# A minibinder against a DUF4440 domain-containing protein

The target was a DUF4440 domain-containing protein from Actinomycetes.

Target sequence: MRGASIVTASTADIAAIRAVLQQSQDAWNRGDGTAYGACFTDDATDVTFVGTVYHGGAEIGRAHQALFDSFLKGTRLAMEIVEIRRYGADAAVVVTRGEVVKGTPKKLGKLATYTLVREADGRWRIAAVQKTKHKALMEAVSFRFQPATRPTTGPDAAR

Starting binder: MSAAEIFRELLEAKEAGDTKRELELLQIAMSQGMKGPDLYNVRMIVAESLEDAEEAIQNAGLEDSPAGKEVDRRIELFKYLLAQ

Predicted complex (target, then binder):
Amino acid sequence: MRGASIVTASTADIAAIRAVLQQSQDAWNRGDGTAYGACFTDDATDVTFVGTVYHGGAEIGRAHQALFDSFLKGTRLAMEIVEIRRYGADAAVVVTRGEVVKGTPKKLGKLATYTLVREADGRWRIAAVQKTKHKALMEAVSFRFQPATRPTTGPDAAR
Amino acid sequence: MSAAEIFRELLEAKEAGDTKRELELLQIAMSQGMKGPDLYNVRMIVAESLEDAEEAIQNAGLEDSPAGKEVDRRIELFKYLLAQ
């Protein structure tokens, strides 16, 4: 078995991975914190871009319900999968671009790394997520100062 | 202006949310031949302020307002100066 290479899993597994992320997006878009949390494992870790760390699907769901009832009311999660990498039969890492806005976003200025696992019952769930903001101008300054920091592979290599 | 004076005025402008003045100070720094770590730091401070302004406009849904368009113009100027 190849290690961290992008050797693809079966089509069904990739579809199931995409479906879990779609389910989380759908739950967000209807403001359903319980359904959102159900996409996560019981011991999942959610590291938000402001640094709050939630533990477990139940806490993740309750915290997000509170946000959907307040600061996130009426918002939509836009999400695009950037890449999926498999690590054996039961784990995957997914990078996404996204945004939380009312209406249609002009750009997807956030990034997230998801770890998904296939549980014993065959279901895929989110075991971890960490989010960050794409600081494109500060990134450009870094590349100008040290060109060797430019990515040379993947979707950002041409920027 | 000395490097110290540029940094002091830059931090005052940042505290005031005055990205126009921050861009002016970047231009002054470049015209005086500022280089290396000092220019890197000036550029980073201005970049951060412009990204913060852009995010504030986006969060308020004001991208198409005069304020949002002004932030876009300042970002384009910054990109132009960075390419020099």
């Amino acid at each position: 078995m190849r290690g961290a290479s992008i050797v693809t899993a079966s089509t069904a597994d990739i579809a199931a991975i995409r479906a879990v992320l779609q389910q989380s997006q759908d739950a967000w878009n209807r403001g359903d914190g319980t359904a959102y949390g159900a996409c996560f494992t019981d011991d999942a870790t959610d590291v938000t871009f402001v640094g709050t760390v939630y533990h477990g699907g139940a806490e993740i769901g309750r915290a997000h319900q509170a946000l959907f009832d307040s600061f996130l009311k009426g918002t939509r999660l836009a999400m695009e999968i950037v890449e999926i990498r498999r690590y054996g039969a039961d784990a995957a890492v997914v990078v996404t671009r996204g945004e939380v806005v009312k209406g249609t976003p002009k750009k997807l200025g956030k990034l997230a790394t998801y770890t998904l696992v296939r549980e014993a019952d065959g279901r895929w769930r989110i075991a971890a997520v960490q989010k960050t903001k794409h600081k494109a101008l500060m990134e450009a300054v870094s590349f100008r100062f040290q060109p060797a920091t430019r990515p040379t592979t993947g979707p950002d290599a041409a920027r | 202006m000395s490097a110290a004076e540029i940094f002091r005025e830059l931090l005052e402008a940042k505290e005031a949310g005055d990205t126009k003045r921050e861009l002016e100070l970047l231009q002054i720094a470049m015209s005086q031949g500022m280089k290396g770590p000092d220019l890197y730091n000036v550029r980073m401070i201005v970049a951060e302020s412009l990204e913060d302004a852009e995010e504030a406009i986006q969060n308020a849904g004001l991208e198409d307002s005069p304020a949002g368009k002004e932030v876009d113009r300042r970002i384009e100027l910054f990109k132009y100066l960075l390419a020099q």

Nothing was assayed; all structures and effects on binding were a model's predictions.

## Helix 3 and neighbouring helix 4 positions

The first design, R43M+E51R+A83I, was predicted to impair binding relative to the starting binder. On binder helix 3, E51 had hydrogen-bonded to the backbone of target A136, L137 and M138. R51 bonded instead to the backbone of target G109 and H134, bringing its positive charge near K110. M43 added contact with target F145, while position 83 on helix 4 still only grazed target R144. Losing the original hydrogen bonds was a plausible cost, though no mutation was isolated.

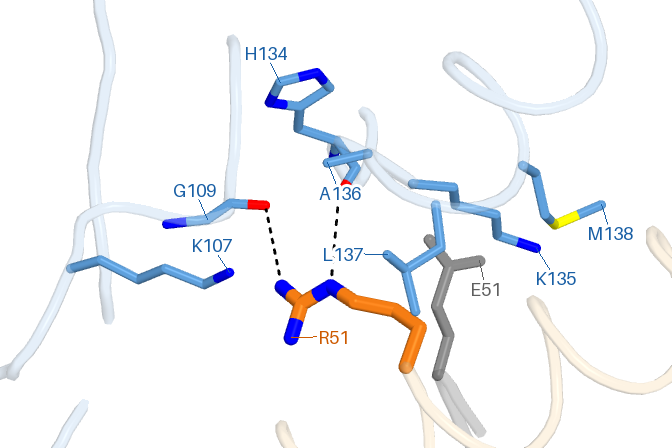
E51R near target G109, H134 and A136 to M138, with the old side chain gray, the new one orange and target residues blue. These views use one predicted model apiece and draw its polar contacts as dashes; the description keeps to bonds found in a majority of the models.

E55D, also on helix 3, left predicted binding essentially unchanged. The shorter acid preserved both the packing and the salt bridge with target K133. Binder E51 lost its hydrogen bond to target M138 without evident cost.

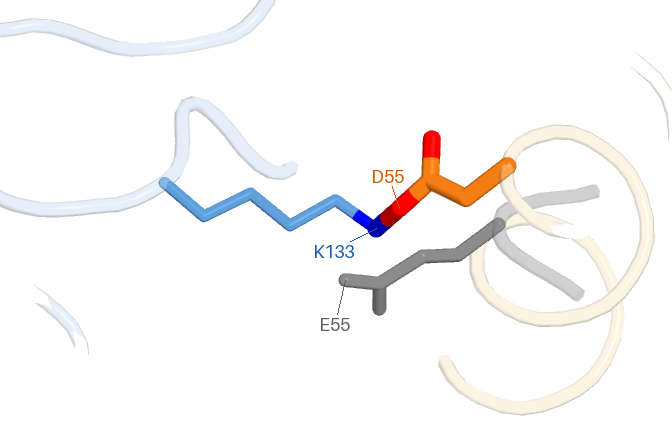
E55D beside target K133.

With Q58R, a turn further along, the binder was expected to be neither stronger nor weaker. Glutamine had only brushed target E99, V101 and K107. Arginine lay near the like-charged K107 and formed no salt bridge.

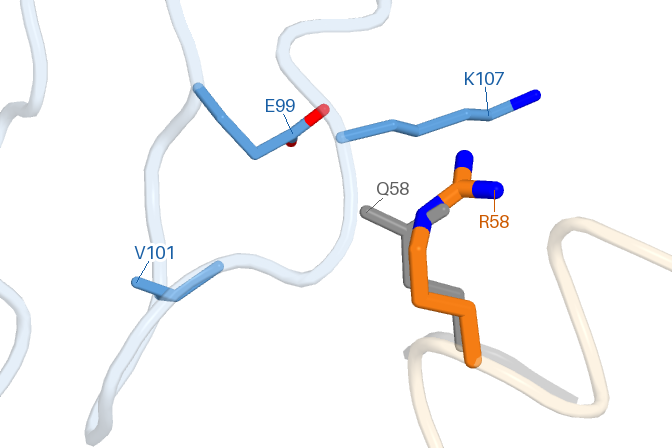
Q58R with target E99, V101 and K107.

On helix 4, K79M made no appreciable difference to the predicted stability of the complex. Methionine retained the lysine's contact with target L137 and also reached A140, apparently to little effect. The starting binder remained the current lead.

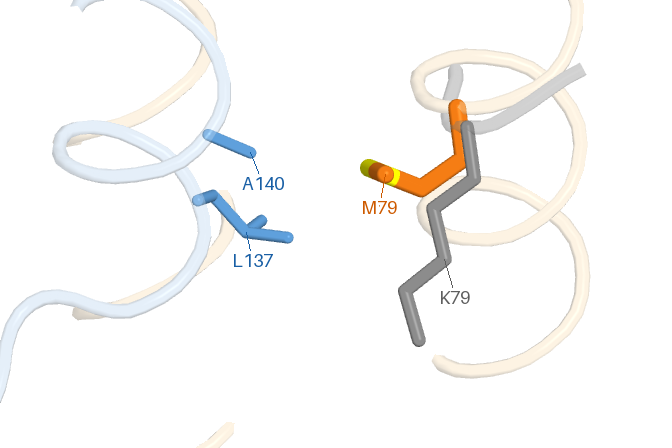
K79M next to target L137 and A140.

## The start of the target helix

The combination E51D+E55D+Q58R was predicted to stabilize the complex and became the current lead. D51 kept the backbone hydrogen bonds to target A136, L137 and M138. D55 formed salt bridges with target K110 as well as K133, R58 now paired with target E99, and binder N59 gained a hydrogen bond to K110. Since E55D and Q58R had each been neutral alone, the gain could have come from E51D or from cooperation among the mutations.

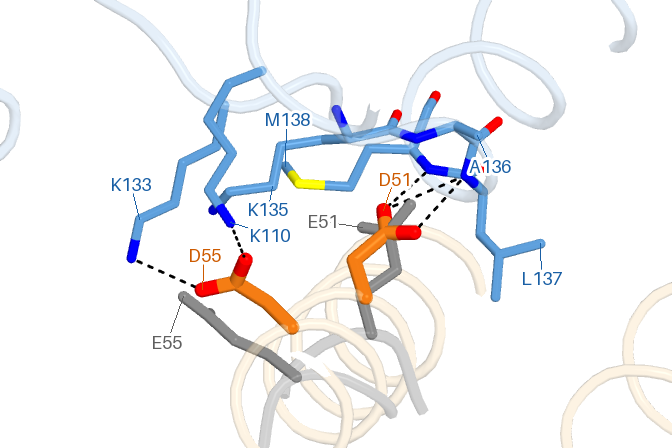
E51D and E55D with target K110, K133 and K135 to M138.

E12Q+D51E+R58Q was expected to give a weaker binder than the current lead. Position 12, on helix 1, made no lasting target contact in either form. The longer E51 lacked the hydrogen bond to target M138, Q58 gave up the salt bridge to target E99, and binder N59 lost its bond to target K110. The reversions at 51 and 58 were the likelier causes, but their effects could not be separated.

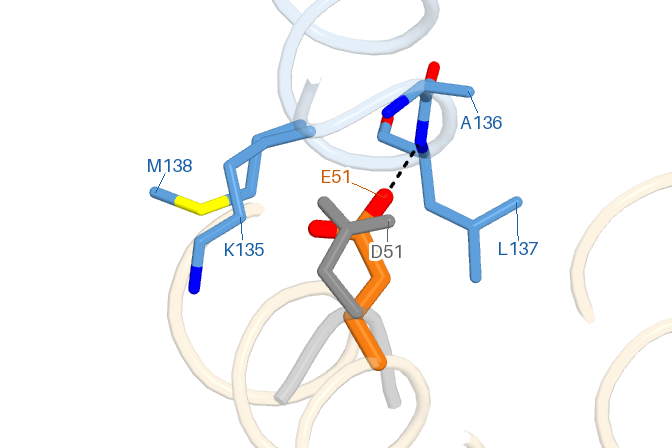
D51E beside target K135, A136, L137 and M138.

On its own, D51N was predicted to destabilize the complex. Asparagine still lay against target K135 and L137 and bonded to the backbone of L137 and M138, but no longer to A136. A136 began a target helix, and the exposed backbone NH groups at such a helix end generally favor a negative charge. A neutral amide of similar size probably capped it less well.

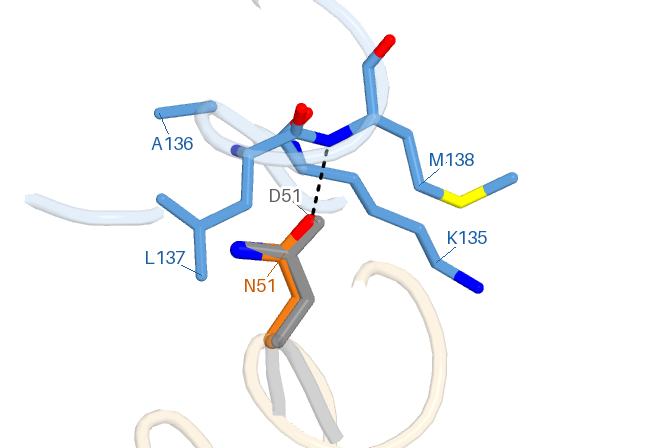
D51N with target K135 through M138.

## The surface around target L137 and M138

The helix 4 mutation I75R was predicted to improve binding and was carried into the current lead. Like isoleucine, arginine rested against target L137, though it also approached the positive K107. Elsewhere, binder R43 and L82 gained contact with target F145, and binder E48 paired with target K135. R43 was no longer near the like-charged target R144, while the binder's last residues lost backbone hydrogen bonds to R144. The contacts at 75 did not themselves explain the gain.

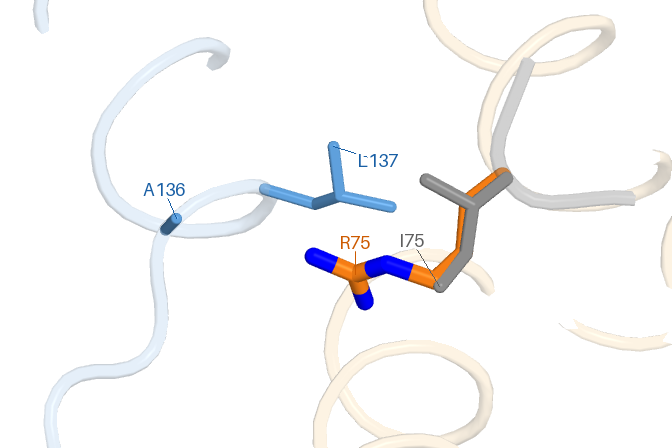
I75R near target A136 and L137.

For D51S+R58Q+R75D, the prediction was a severe impairment of binding. The binder could not be placed reliably, so its new contacts were unknown. The mutations removed the carboxylate capping the target helix, the partner of target E99 and a long side chain against target L137. Any of these losses could have contributed.

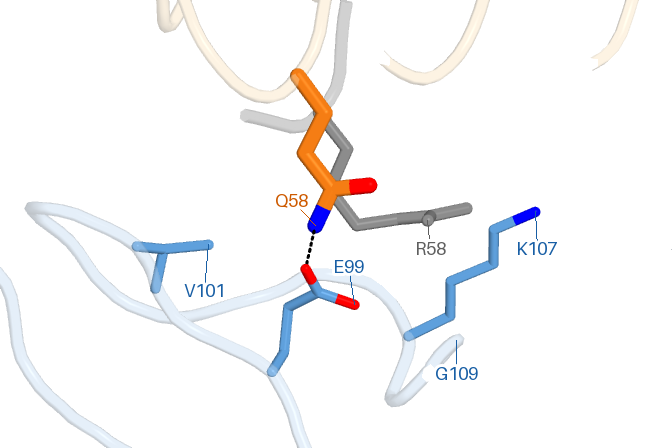
R58Q, from D51S+R58Q+R75D, with target E99, V101 and K107.

M44L+D52W+R58Q, all on helix 3, was expected to yield a far weaker binder. Again, no dependable bound arrangement emerged. In the current lead, M44 lay against target M138 and V141, while D52 and R58 formed salt bridges with target K135 and E99, respectively. Neither tryptophan nor glutamine could supply those charges, but the damage could not be assigned to one mutation.

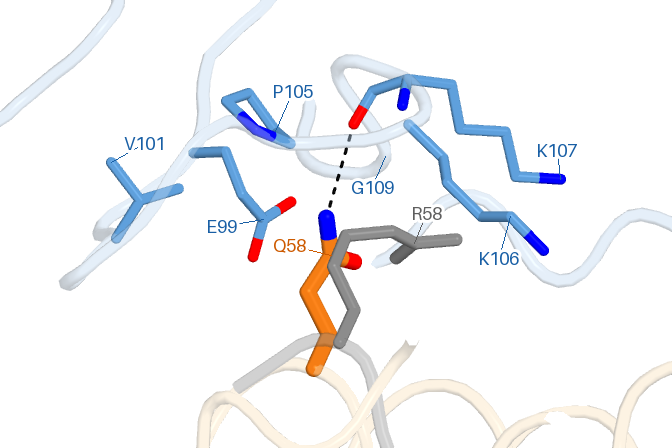
R58Q, from M44L+D52W+R58Q, with target E99, V101 and P105 to K107.

## Charged and nonpolar contacts along helix 3

The charge reversal R58E was predicted to destabilize the complex. Glutamate gained a salt bridge with target K107, but sat near the negative E99 that arginine had paired with. Binder N59 also lost its hydrogen bond to target K110. Pairing with E99 thus appeared more valuable here than pairing with K107.

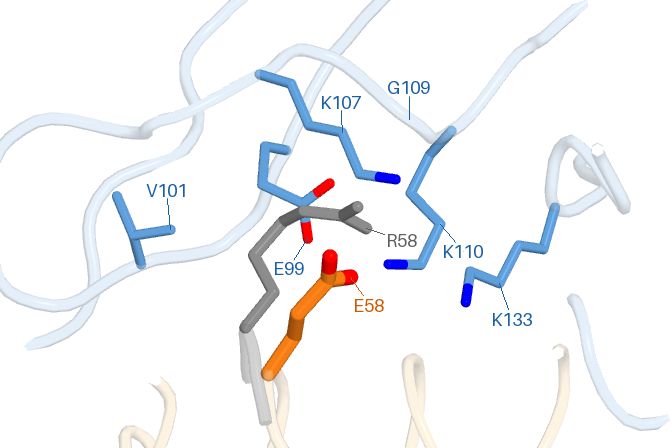
R58E among target E99, K107, K110 and K133.

E54Q was predicted to impair binding greatly. E54 had formed a salt bridge with K107 in a target loop, whereas glutamine found no stable partner. Binder D51 also lost its bond to target M138, and D55 its bridge to target K110. New contacts from binder Y40 to target S142 and from D52 to target K133 did not compensate. The charge at 54 seemed to help hold the wider polar network in place.

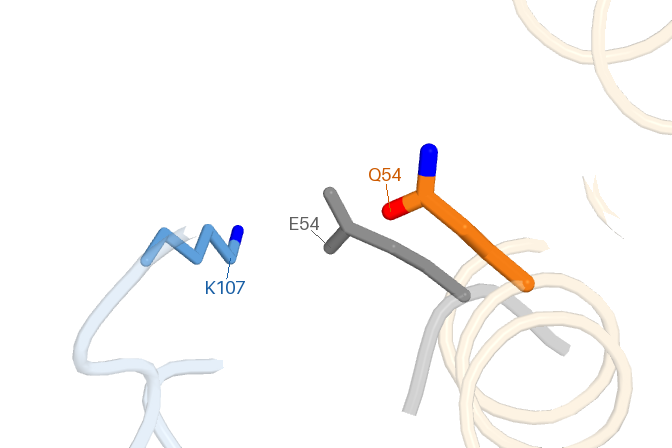
E54Q beside target K107.

With M44Q, a much weaker binder was expected. No trustworthy complex was obtained, but this single mutation isolated the importance of position 44. Methionine had nestled against target M138 and V141, and a polar amide would probably have shed water there without finding hydrogen-bond partners in return.

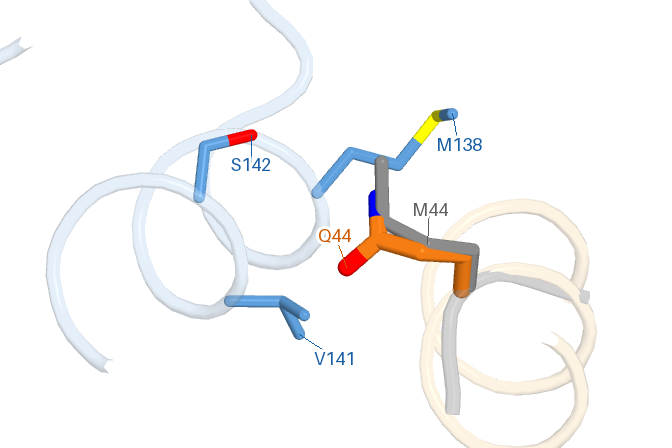
M44Q, superimposed on the earlier design's pose, with target M138, V141 and S142.

R58D was predicted to impair binding. The short aspartate only skimmed target K107, losing both the arginine's packing and its salt bridge with target E99. It appeared to lack the reach as well as the charge for this site.

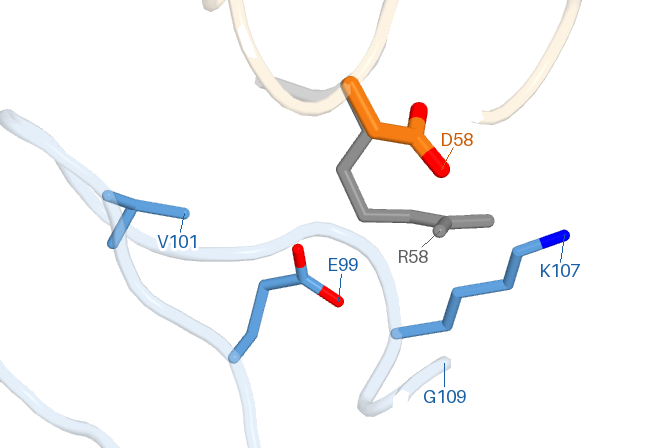
R58D with target E99, V101, K107 and G109.

An aromatic replacement, R58Y, was also expected to make a weaker binder. Tyrosine kept the packing against target E99 and K107, but the salt bridge disappeared, as did the bond from binder N59 to target K110. Bulk alone seemed unable to replace a long, positive side chain, and the current lead kept R58.

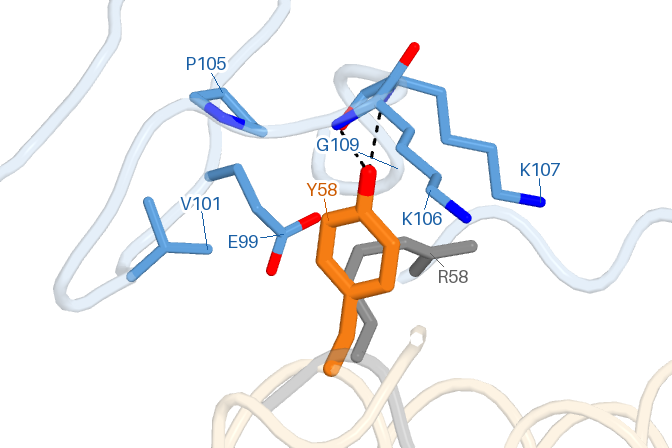
R58Y near target E99, V101 and P105 to K107.

## The aromatic and lysine-rich ends of the site

R43F, early in helix 3, was predicted to stabilize the complex, and this design became the current lead. Phenylalanine touched target V141 and F145, as arginine had, and probably suited these nonpolar residues better than a charged group. Binder L39 replaced L82 as a contact of F145, and the salt bridge from binder E48 to target K135 was lost.

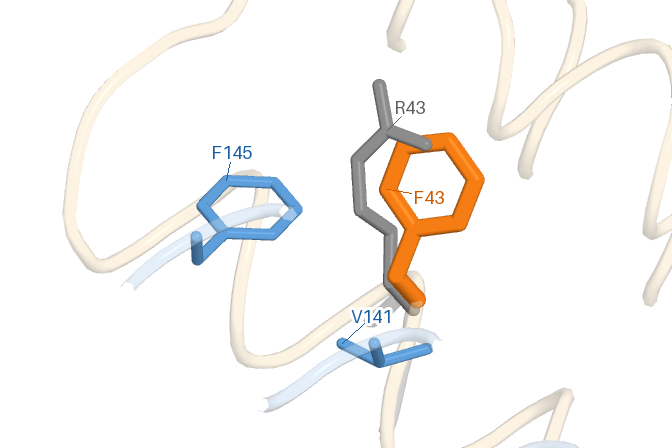
R43F beside target V141 and F145.

Made on that background, D55W was predicted to destabilize the complex. Tryptophan lay against target K110 and K133 but could not reproduce the aspartate's salt bridges to them. Binder D52 also lost its bridge to target K135, and R58 its packing against target E99. These lysines appeared to favor an acid over a large ring.

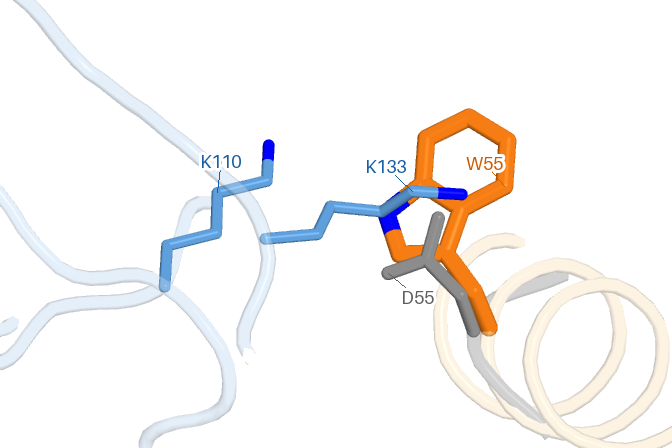
D55W with target K110 and K133.

## The whole interface

The best design carried R43F+E51D+E55D+Q58R+I75R and was expected to be a far stronger binder than the starting sequence, with a confidently modelled interface.

Final binder: MSAAEIFRELLEAKEAGDTKRELELLQIAMSQGMKGPDLYNVFMIVAESLDDAEDAIRNAGLEDSPAGKEVDRRRELFKYLLAQ

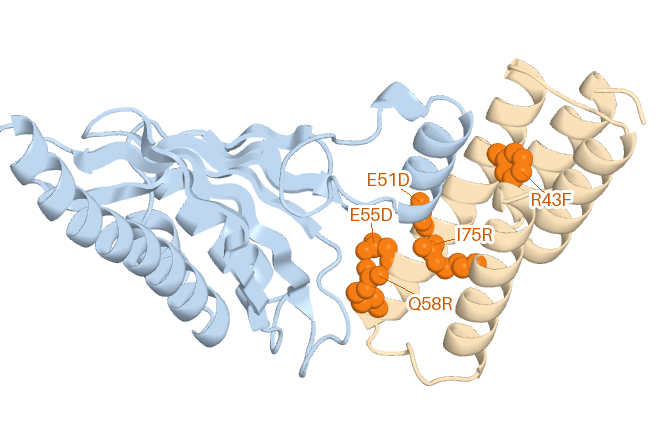
The final complex, with the target pale blue, the binder pale orange and side chains that differ from the start as orange spheres.

The predictions favored a helix 3 that ran from a nonpolar patch into a charged one. At the nonpolar end, they preferred phenylalanine at binder position 43, against target V141 and F145, and methionine at 44, against target M138 and V141. Binder L39, Y40, A47, L50, F78 and L82 extended this patch, although they were never varied. On helix 4, arginine was preferred to isoleucine at 75, for unclear reasons.

At the charged end, the predictions favored aspartate at 51 to cap the target helix, glutamate at 54 for target K107, and an acid at 55 for target K110 and K133. Arginine at 58 paired with target E99 once D51 and D55 were present.

The changes to avoid, by these predictions, were above all a polar amide at 44 and loss of the charge at 54. Neutralizing 51, placing a bulky ring at 55, or exchanging R58 for an acid or tyrosine was also disfavored, even where packing survived.